Student: The site on this DUF3562 domain-containing protein from Rhodobacterales is mostly helical, with a small nonpolar patch among acidic and basic side chains. How does a binder cover such mixed chemistry? I have a 91-residue minibinder to start from.

Target: MASYVDEVANELAAKALEDEARTGDEKIVDQISEILGTSSQTLQESYMTFIRVRRAEKRARTLLASRADKGSAD

Starting binder: SEEEAARRAFIRFKNEASRLADRKQVELLNDEEKKEYAREHFAIIDRYIPELELLDEERRRFILNSLRNAERVPDDPELKERFREYIRRVQ

Backbone model:
Amino acid sequence: MASYVDEVANELAAKALEDEARTGDEKIVDQISEILGTSSQTLQESYMTFIRVRRAEKRARTLLASRADKGSAD
Amino acid sequence: SEEEAARRAFIRFKNEASRLADRKQVELLNDEEKKEYAREHFAIIDRYIPELELLDEERRRFILNSLRNAERVPDDPELKERFREYIRRVQ
């Protein structure tokens, strides 16, 4: 039960962030959140948690990438 | 309702704060960029703080932890103190 909600939330978070990156539309994340929240506060909050986790993952990967560049900088 | 408005503000605050941290790449900022980050974060807080003060204990604790983490980013004591003022207000 919780894993299904989390799977849906995570998939939607990934797609929302991909769409935001492609379009530059900063509102899409909140628009999807509102749709989810009309039916399930649990789904909405799980979705927003995955949004934050995925952004943090990107920041961590960016930091690691910056260290690799410095290690091979010309 | 006030509860619904507070919950909506909670979700929107989380989105905007995390988007700012991601967009700025906060782990890579120099001193001036840290100040700019703090000022932009204050604008986000100001937008939602009336509703954030109405949150239940669990969500309020999340907001406080978020603000404490943001406070650590700038080195400027005045900017840190402003984050602490927000923290006291939400407590």
């Amino acid at each position: 039960m919780a894993s299904y909600v989390d799977e849906v939330a995570n998939e939607l978070a990934a797609k929302a962030l991909e769409d935001e990156a492609r379009t530059g539309d900063e509102k899409i994340v909140d628009q999807i959140s509102e749709i989810l929240g009309t039916s399930s506060q649990t789904l909405q909050e799980s979705y927003m948690t995955f949004i934050r986790v995925r952004r943090a993952e990107k920041r961590a990967r960016t930091l690691l990438a910056s260290r690799a560049d410095k290690g091979s900088a010309d | 309702s006030e509860e619904e408005a507070a919950r909506r503000a909670f979700i929107r605050f989380k989105n905007e704060a995390s988007r700012l941290a991601d967009r700025k790449q906060v782990e890579l900022l120099n001193d001036e960029e840290k100040k700019e980050y703090a000022r932009e974060h204050f604008a986000i807080i100001d937008r939602y703080i009336p509703e954030l003060e109405l949150l239940d204990e669990e969500r309020r604790r999340f907001i406080l932890n978020s603000l404490r983490n943001a406070e650590r980013v700038p080195d400027d004591p005045e900017l840190k103190e402003r984050f602490r003022e927000y923290i006291r207000r939400v407590q």

Tutor: We can judge each mutation against the parent sequence, meaning the best design so far. All the structures and binding effects we discuss are computed, not measured.

Student: Before I order R7N/K14V, is it predicted to hurt binding?

Tutor: Yes, predicted binding suffers badly. In the binder's first helix, R7 rests against target Q41, and K14 against target M48 and R52. Both replacements are shorter and may not reach, but their effects can't be separated.

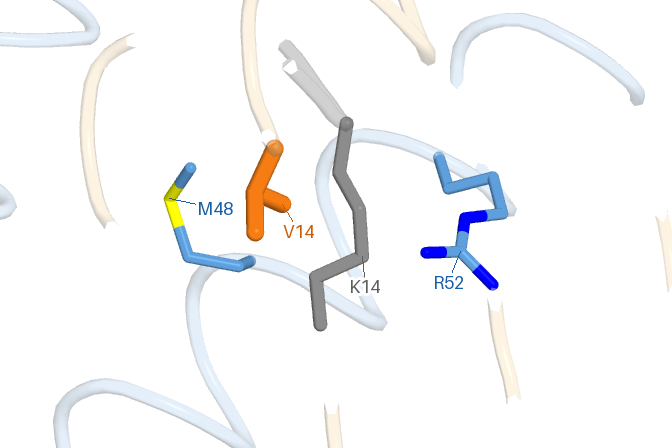
K14V is shown with the old side chain gray, the new one orange, and target M48 and R52 blue. Throughout, dashed lines are the polar contacts of just the one model drawn; some don't hold up in repeat predictions, and the text doesn't count them.

Student: How does K14Y compare with the parent sequence?

Tutor: It is predicted to bind far worse, with no reliable placement on the target. Tyrosine removes a positive charge near target R52, but its broad, rigid ring may fit poorly where lysine's flexible chain lies.

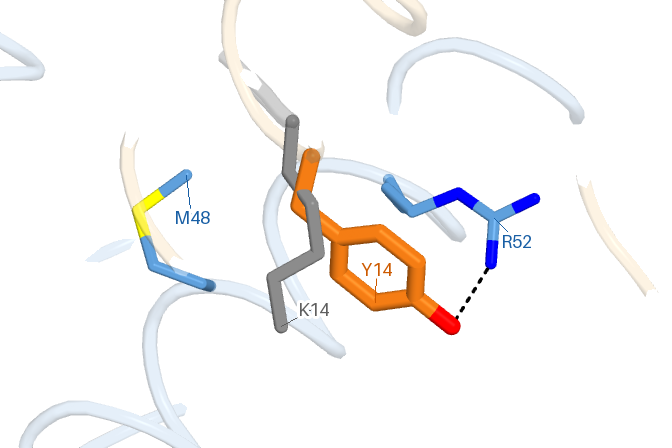
K14Y is shown beside target M48 and R52.

Student: Would you tag N15Q/H41L as better, worse or a tie?

Tutor: Much worse, by prediction. Binder N15 touches target V29 and M48 and hydrogen-bonds to target D30 and R55. Glutamine's extra carbon could misalign that network. Binder H41, in the second helix, has no stable target contact, though its mutation may also contribute.

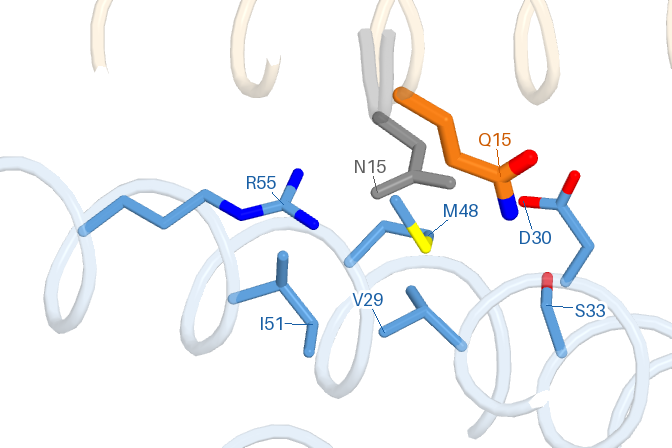
N15Q appears among target V29, D30, M48 and R55.

Student: Is S18G expected to enhance affinity, reduce it or be neutral?

Tutor: It sharply reduces predicted affinity. Binder S18 hydrogen-bonds to target R55. Glycine has no hydroxyl to offer and tends to loosen helices, and either could matter here.

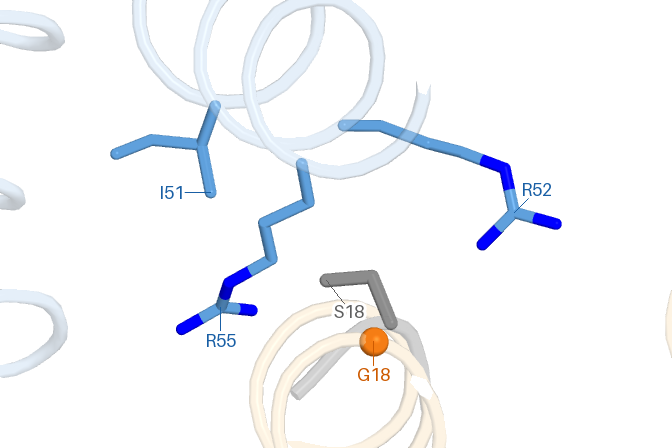
S18G is shown with target I51, R52 and R55.

Student: If I order R12T, should I expect binding to suffer?

Tutor: Yes, the predicted loss is large. Binder R12 forms a salt bridge from the first helix to target E34, which short, uncharged threonine cannot replace.

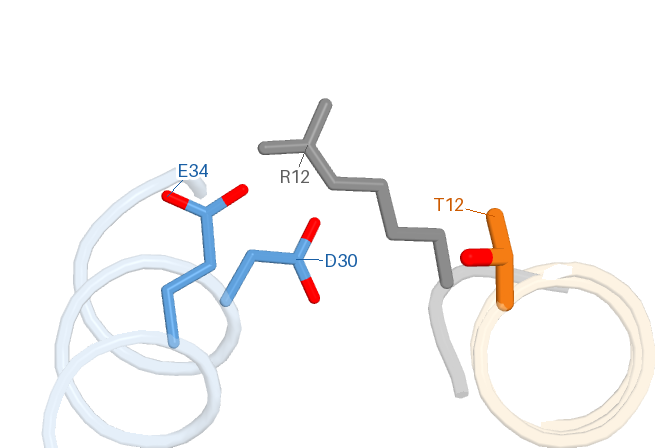
R12T appears near target D30 and E34.

Student: Where does N15D stand against the parent sequence?

Tutor: Its modelled binding is far worse. Aspartate is about asparagine's size, but loses the amide's hydrogen-bond donor and would put a negative charge beside target D30. That suggests size alone is not enough here.

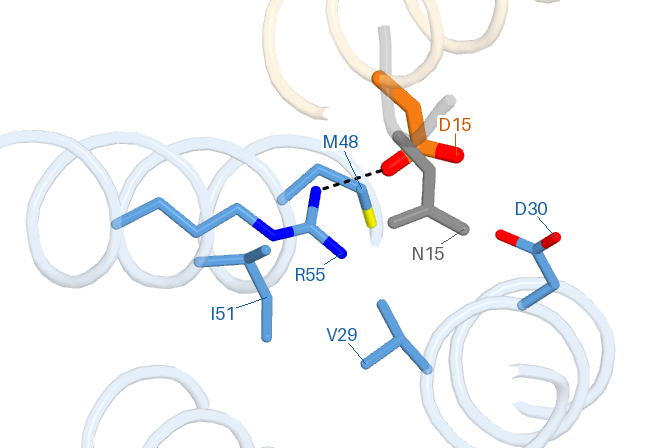
N15D is shown among target V29, D30, M48 and R55.

Student: Better, worse or a tie for R12K/V26Q?

Tutor: Worse, by a wide predicted margin. Lysine keeps the charge of binder R12 but may lack the reach or geometry to pair with target E34. Binder V26, in a loop, only grazes target R59, yet its mutation could share the blame.

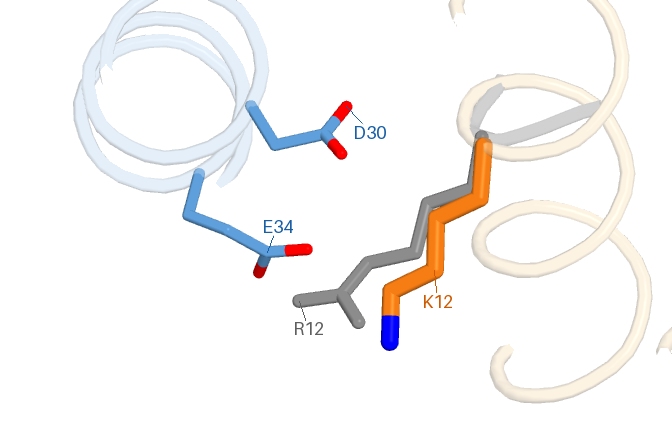
R12K is overlaid on the parent's pose near target D30 and E34.

Student: How would you classify K14M for affinity?

Tutor: Affinity-enhancing, in the prediction, so it joins the parent sequence. Binder K14 lies against target M48 and R52, close to the latter's positive charge. M14 keeps the R52 contact, presumably without the repulsion. Unlike valine or tyrosine, methionine also preserves a long, flexible, unbranched shape.

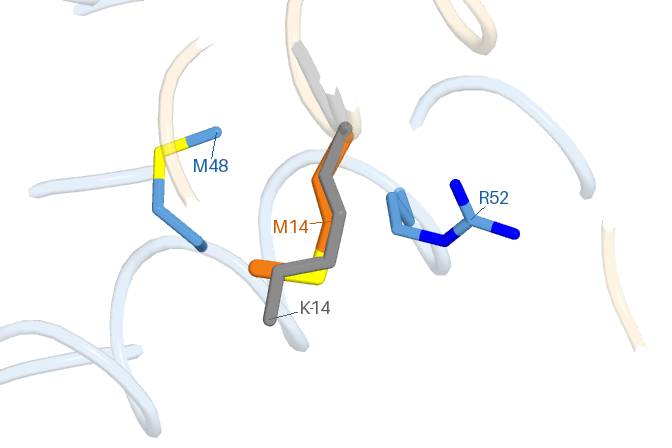
K14M is shown beside target M48 and R52.

Student: Before R7Q/E27F goes on the order sheet, is it expected to hurt?

Tutor: Yes, computed binding falls steeply. In this parent, binder R7 touches target Q41 and hydrogen-bonds to target Q44. Binder loop residue E27 forms a salt bridge with target R59 and touches target L63. Phenylalanine cannot keep that bridge and glutamine is shorter than arginine, so either mutation may be responsible.

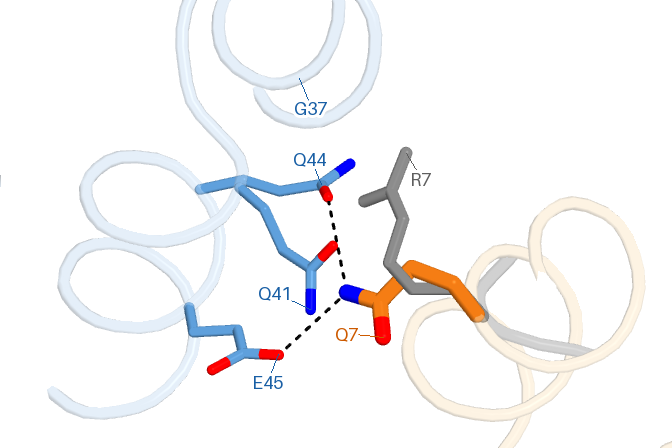
R7Q appears with target Q41, Q44 and E45.

Student: Following I11E, how does the binder compare?

Tutor: It is predicted to bind far worse than the parent sequence. Binder I11, in the first helix, sits against target Q44 and M48. Glutamate retains only the M48 contact, and binder Q25 also loses its contact with target T62. A charge is probably costly against this nonpolar patch.

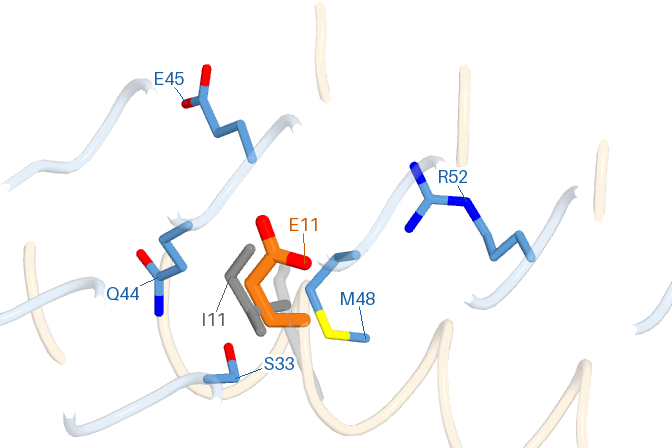
I11E is shown with target Q44, E45 and M48.

Student: Which tag does Q25A get?

Tutor: A predicted tie, so the parent sequence stays. Binder loop residue Q25 leans on target T62, which alanine only brushes. That contact seems to contribute little.

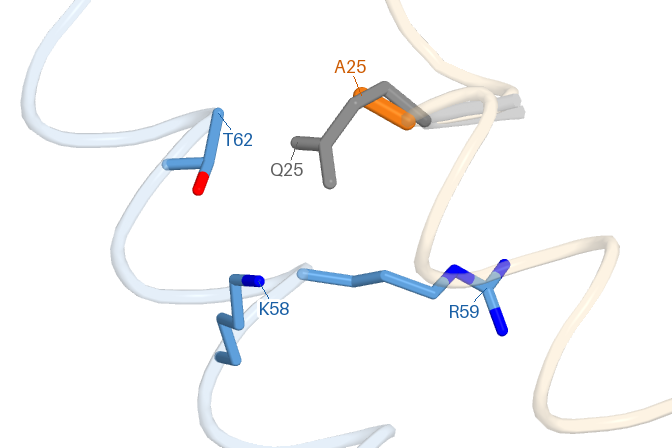
Q25A appears near target K58, R59 and T62.

Student: Is D22L enhancing, reducing or neutral?

Tutor: It enhances predicted affinity and is carried forward. Binder D22, late in the first helix, touches target R55 and K58 and forms a salt bridge with the latter. Leucine gives up the bridge but lies against target R55, K58 and R59. These basic residues have long hydrocarbon stems, which plausibly suit a nonpolar partner.

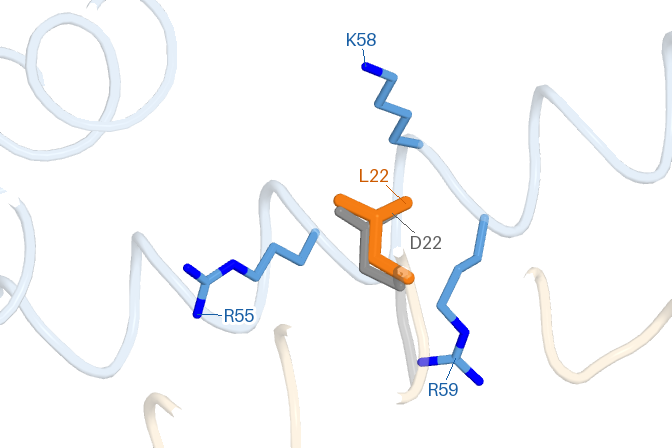
D22L is shown with target R55, K58 and R59.

Student: Suppose I order I11L. Should I expect it to hurt?

Tutor: Yes, modelled binding suffers greatly, and no dependable bound arrangement emerges. Leucine is about as nonpolar as isoleucine but branches differently, which might alter the fit against target Q44 and M48. The contacts don't explain so large a loss.

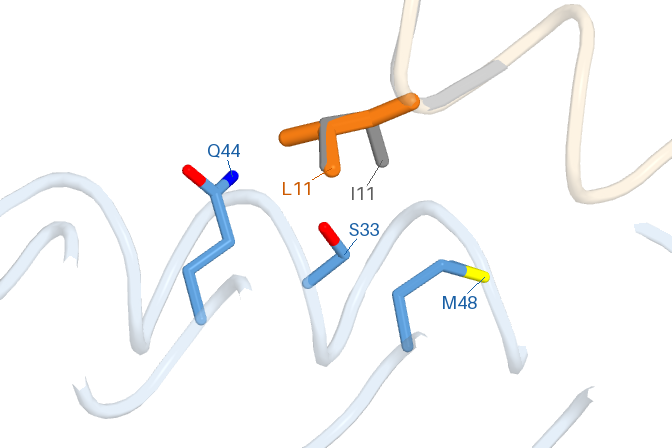
I11L is overlaid on the parent's pose beside target S33, Q44 and M48.

Student: How does R19H measure up to the parent sequence?

Tutor: It is expected to bind far worse. From the first helix, binder R19 forms salt bridges with target E20 and E26 and hydrogen-bonds to the latter's backbone. Histidine, shorter and mostly neutral, probably loses more there than it gains by easing repulsion from target R55.

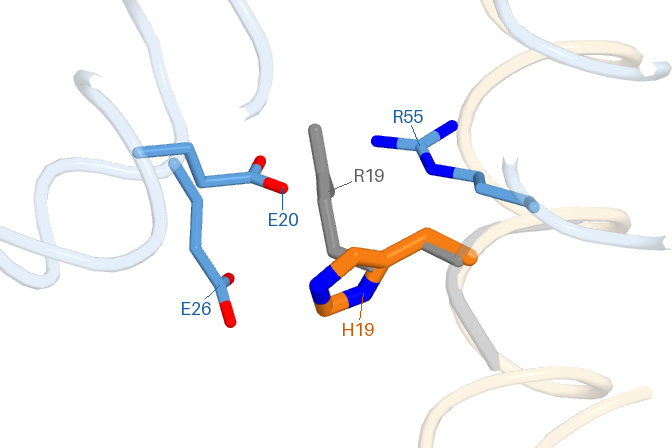
R19H is overlaid on the parent's pose with target E20, E26 and R55.

Student: Is I11L/E58R better, worse or a tie?

Tutor: Better, by prediction, and both mutations enter the parent sequence. Binder E58, in the third helix, has no lasting target contact, whereas R58 forms a salt bridge with target E45. Binder L11 keeps isoleucine's contacts with target Q44 and M48 and adds E45, while binder N15 now rests against target D30. Since I11L alone fares so poorly, E58R appears to make the difference, perhaps by anchoring the binder. Whether leucine helps once that bridge exists is unknown.

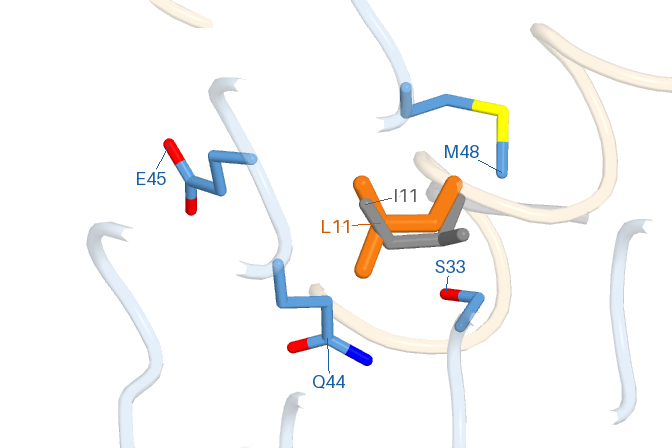
I11L is shown with target S33, Q44, E45 and M48.

Student: Which affinity class does L28K fall into?

Tutor: Strongly affinity-reducing, as computed. Binder L28, in the loop after the first helix, sits against target S66. Lysine brings a charge to that contact, which may be unfavorable.

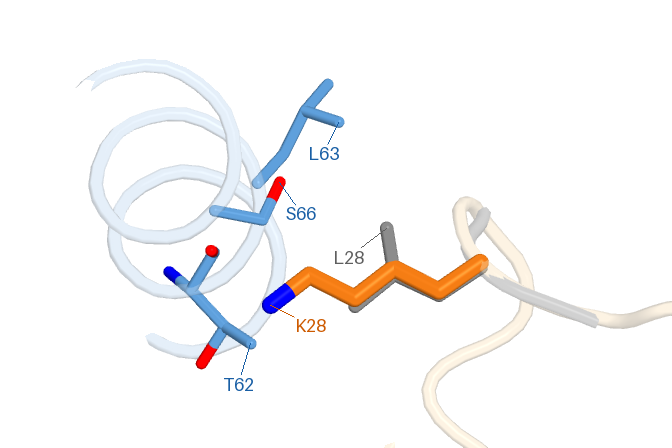
L28K is overlaid on the parent's pose near target T62, L63 and S66.

Student: Before I order L28H, is it predicted to hurt binding?

Tutor: Yes, predicted binding suffers heavily. Histidine, like lysine, is more polar than leucine, so a nonpolar side chain may be preferred here. Leucine's contact with target S66 hardly explains the size of either loss.

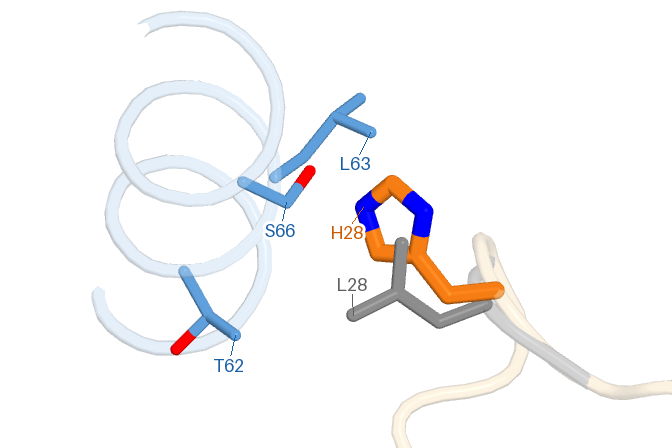
L28H is overlaid on the parent's pose near target T62, L63 and S66.

Student: Which design comes out best over all these steps?

Tutor: The one carrying I11L/K14M/D22L/E58R. It is predicted to bind far better than the start, and its interface is modelled with confidence.

Its sequence is: SEEEAARRAFLRFMNEASRLALRKQVELLNDEEKKEYAREHFAIIDRYIPELELLDERRRRFILNSLRNAERVPDDPELKERFREYIRRVQ

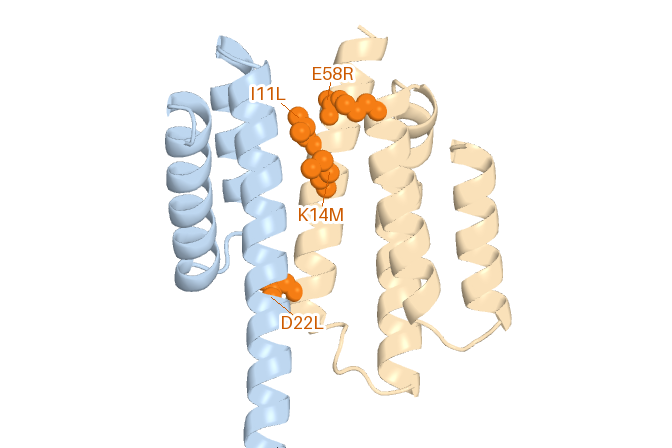
The final complex shows the target in pale blue and the binder in pale orange, with side chains that differ from the start as orange spheres.

Student: So what does this target want from a binder?

Tutor: The predictions favor an interface carried by the binder's first helix, with specific polar partners: R12 for target E34, N15 for target D30 and R55, S18 for target R55, and R19 for target E20 and E26.

Between these, they favor nonpolar side chains, even against basic residues. Flexible methionine at binder position 14 suits target M48 and R52, and leucine at 22 suits target R55, K58 and R59. Binder position 11 takes isoleucine, or leucine when an arginine at binder position 58 pairs with target E45. Binder L28 is worth keeping, as are R7 and E27, though the evidence for those two comes only from paired mutations. Binder Q25 tolerates alanine.

The predictions disfavor an acid at binder position 11 or 15, tyrosine at 14, glycine at 18, shorter replacements for the arginines at 12 and 19, and lysine or histidine at 28.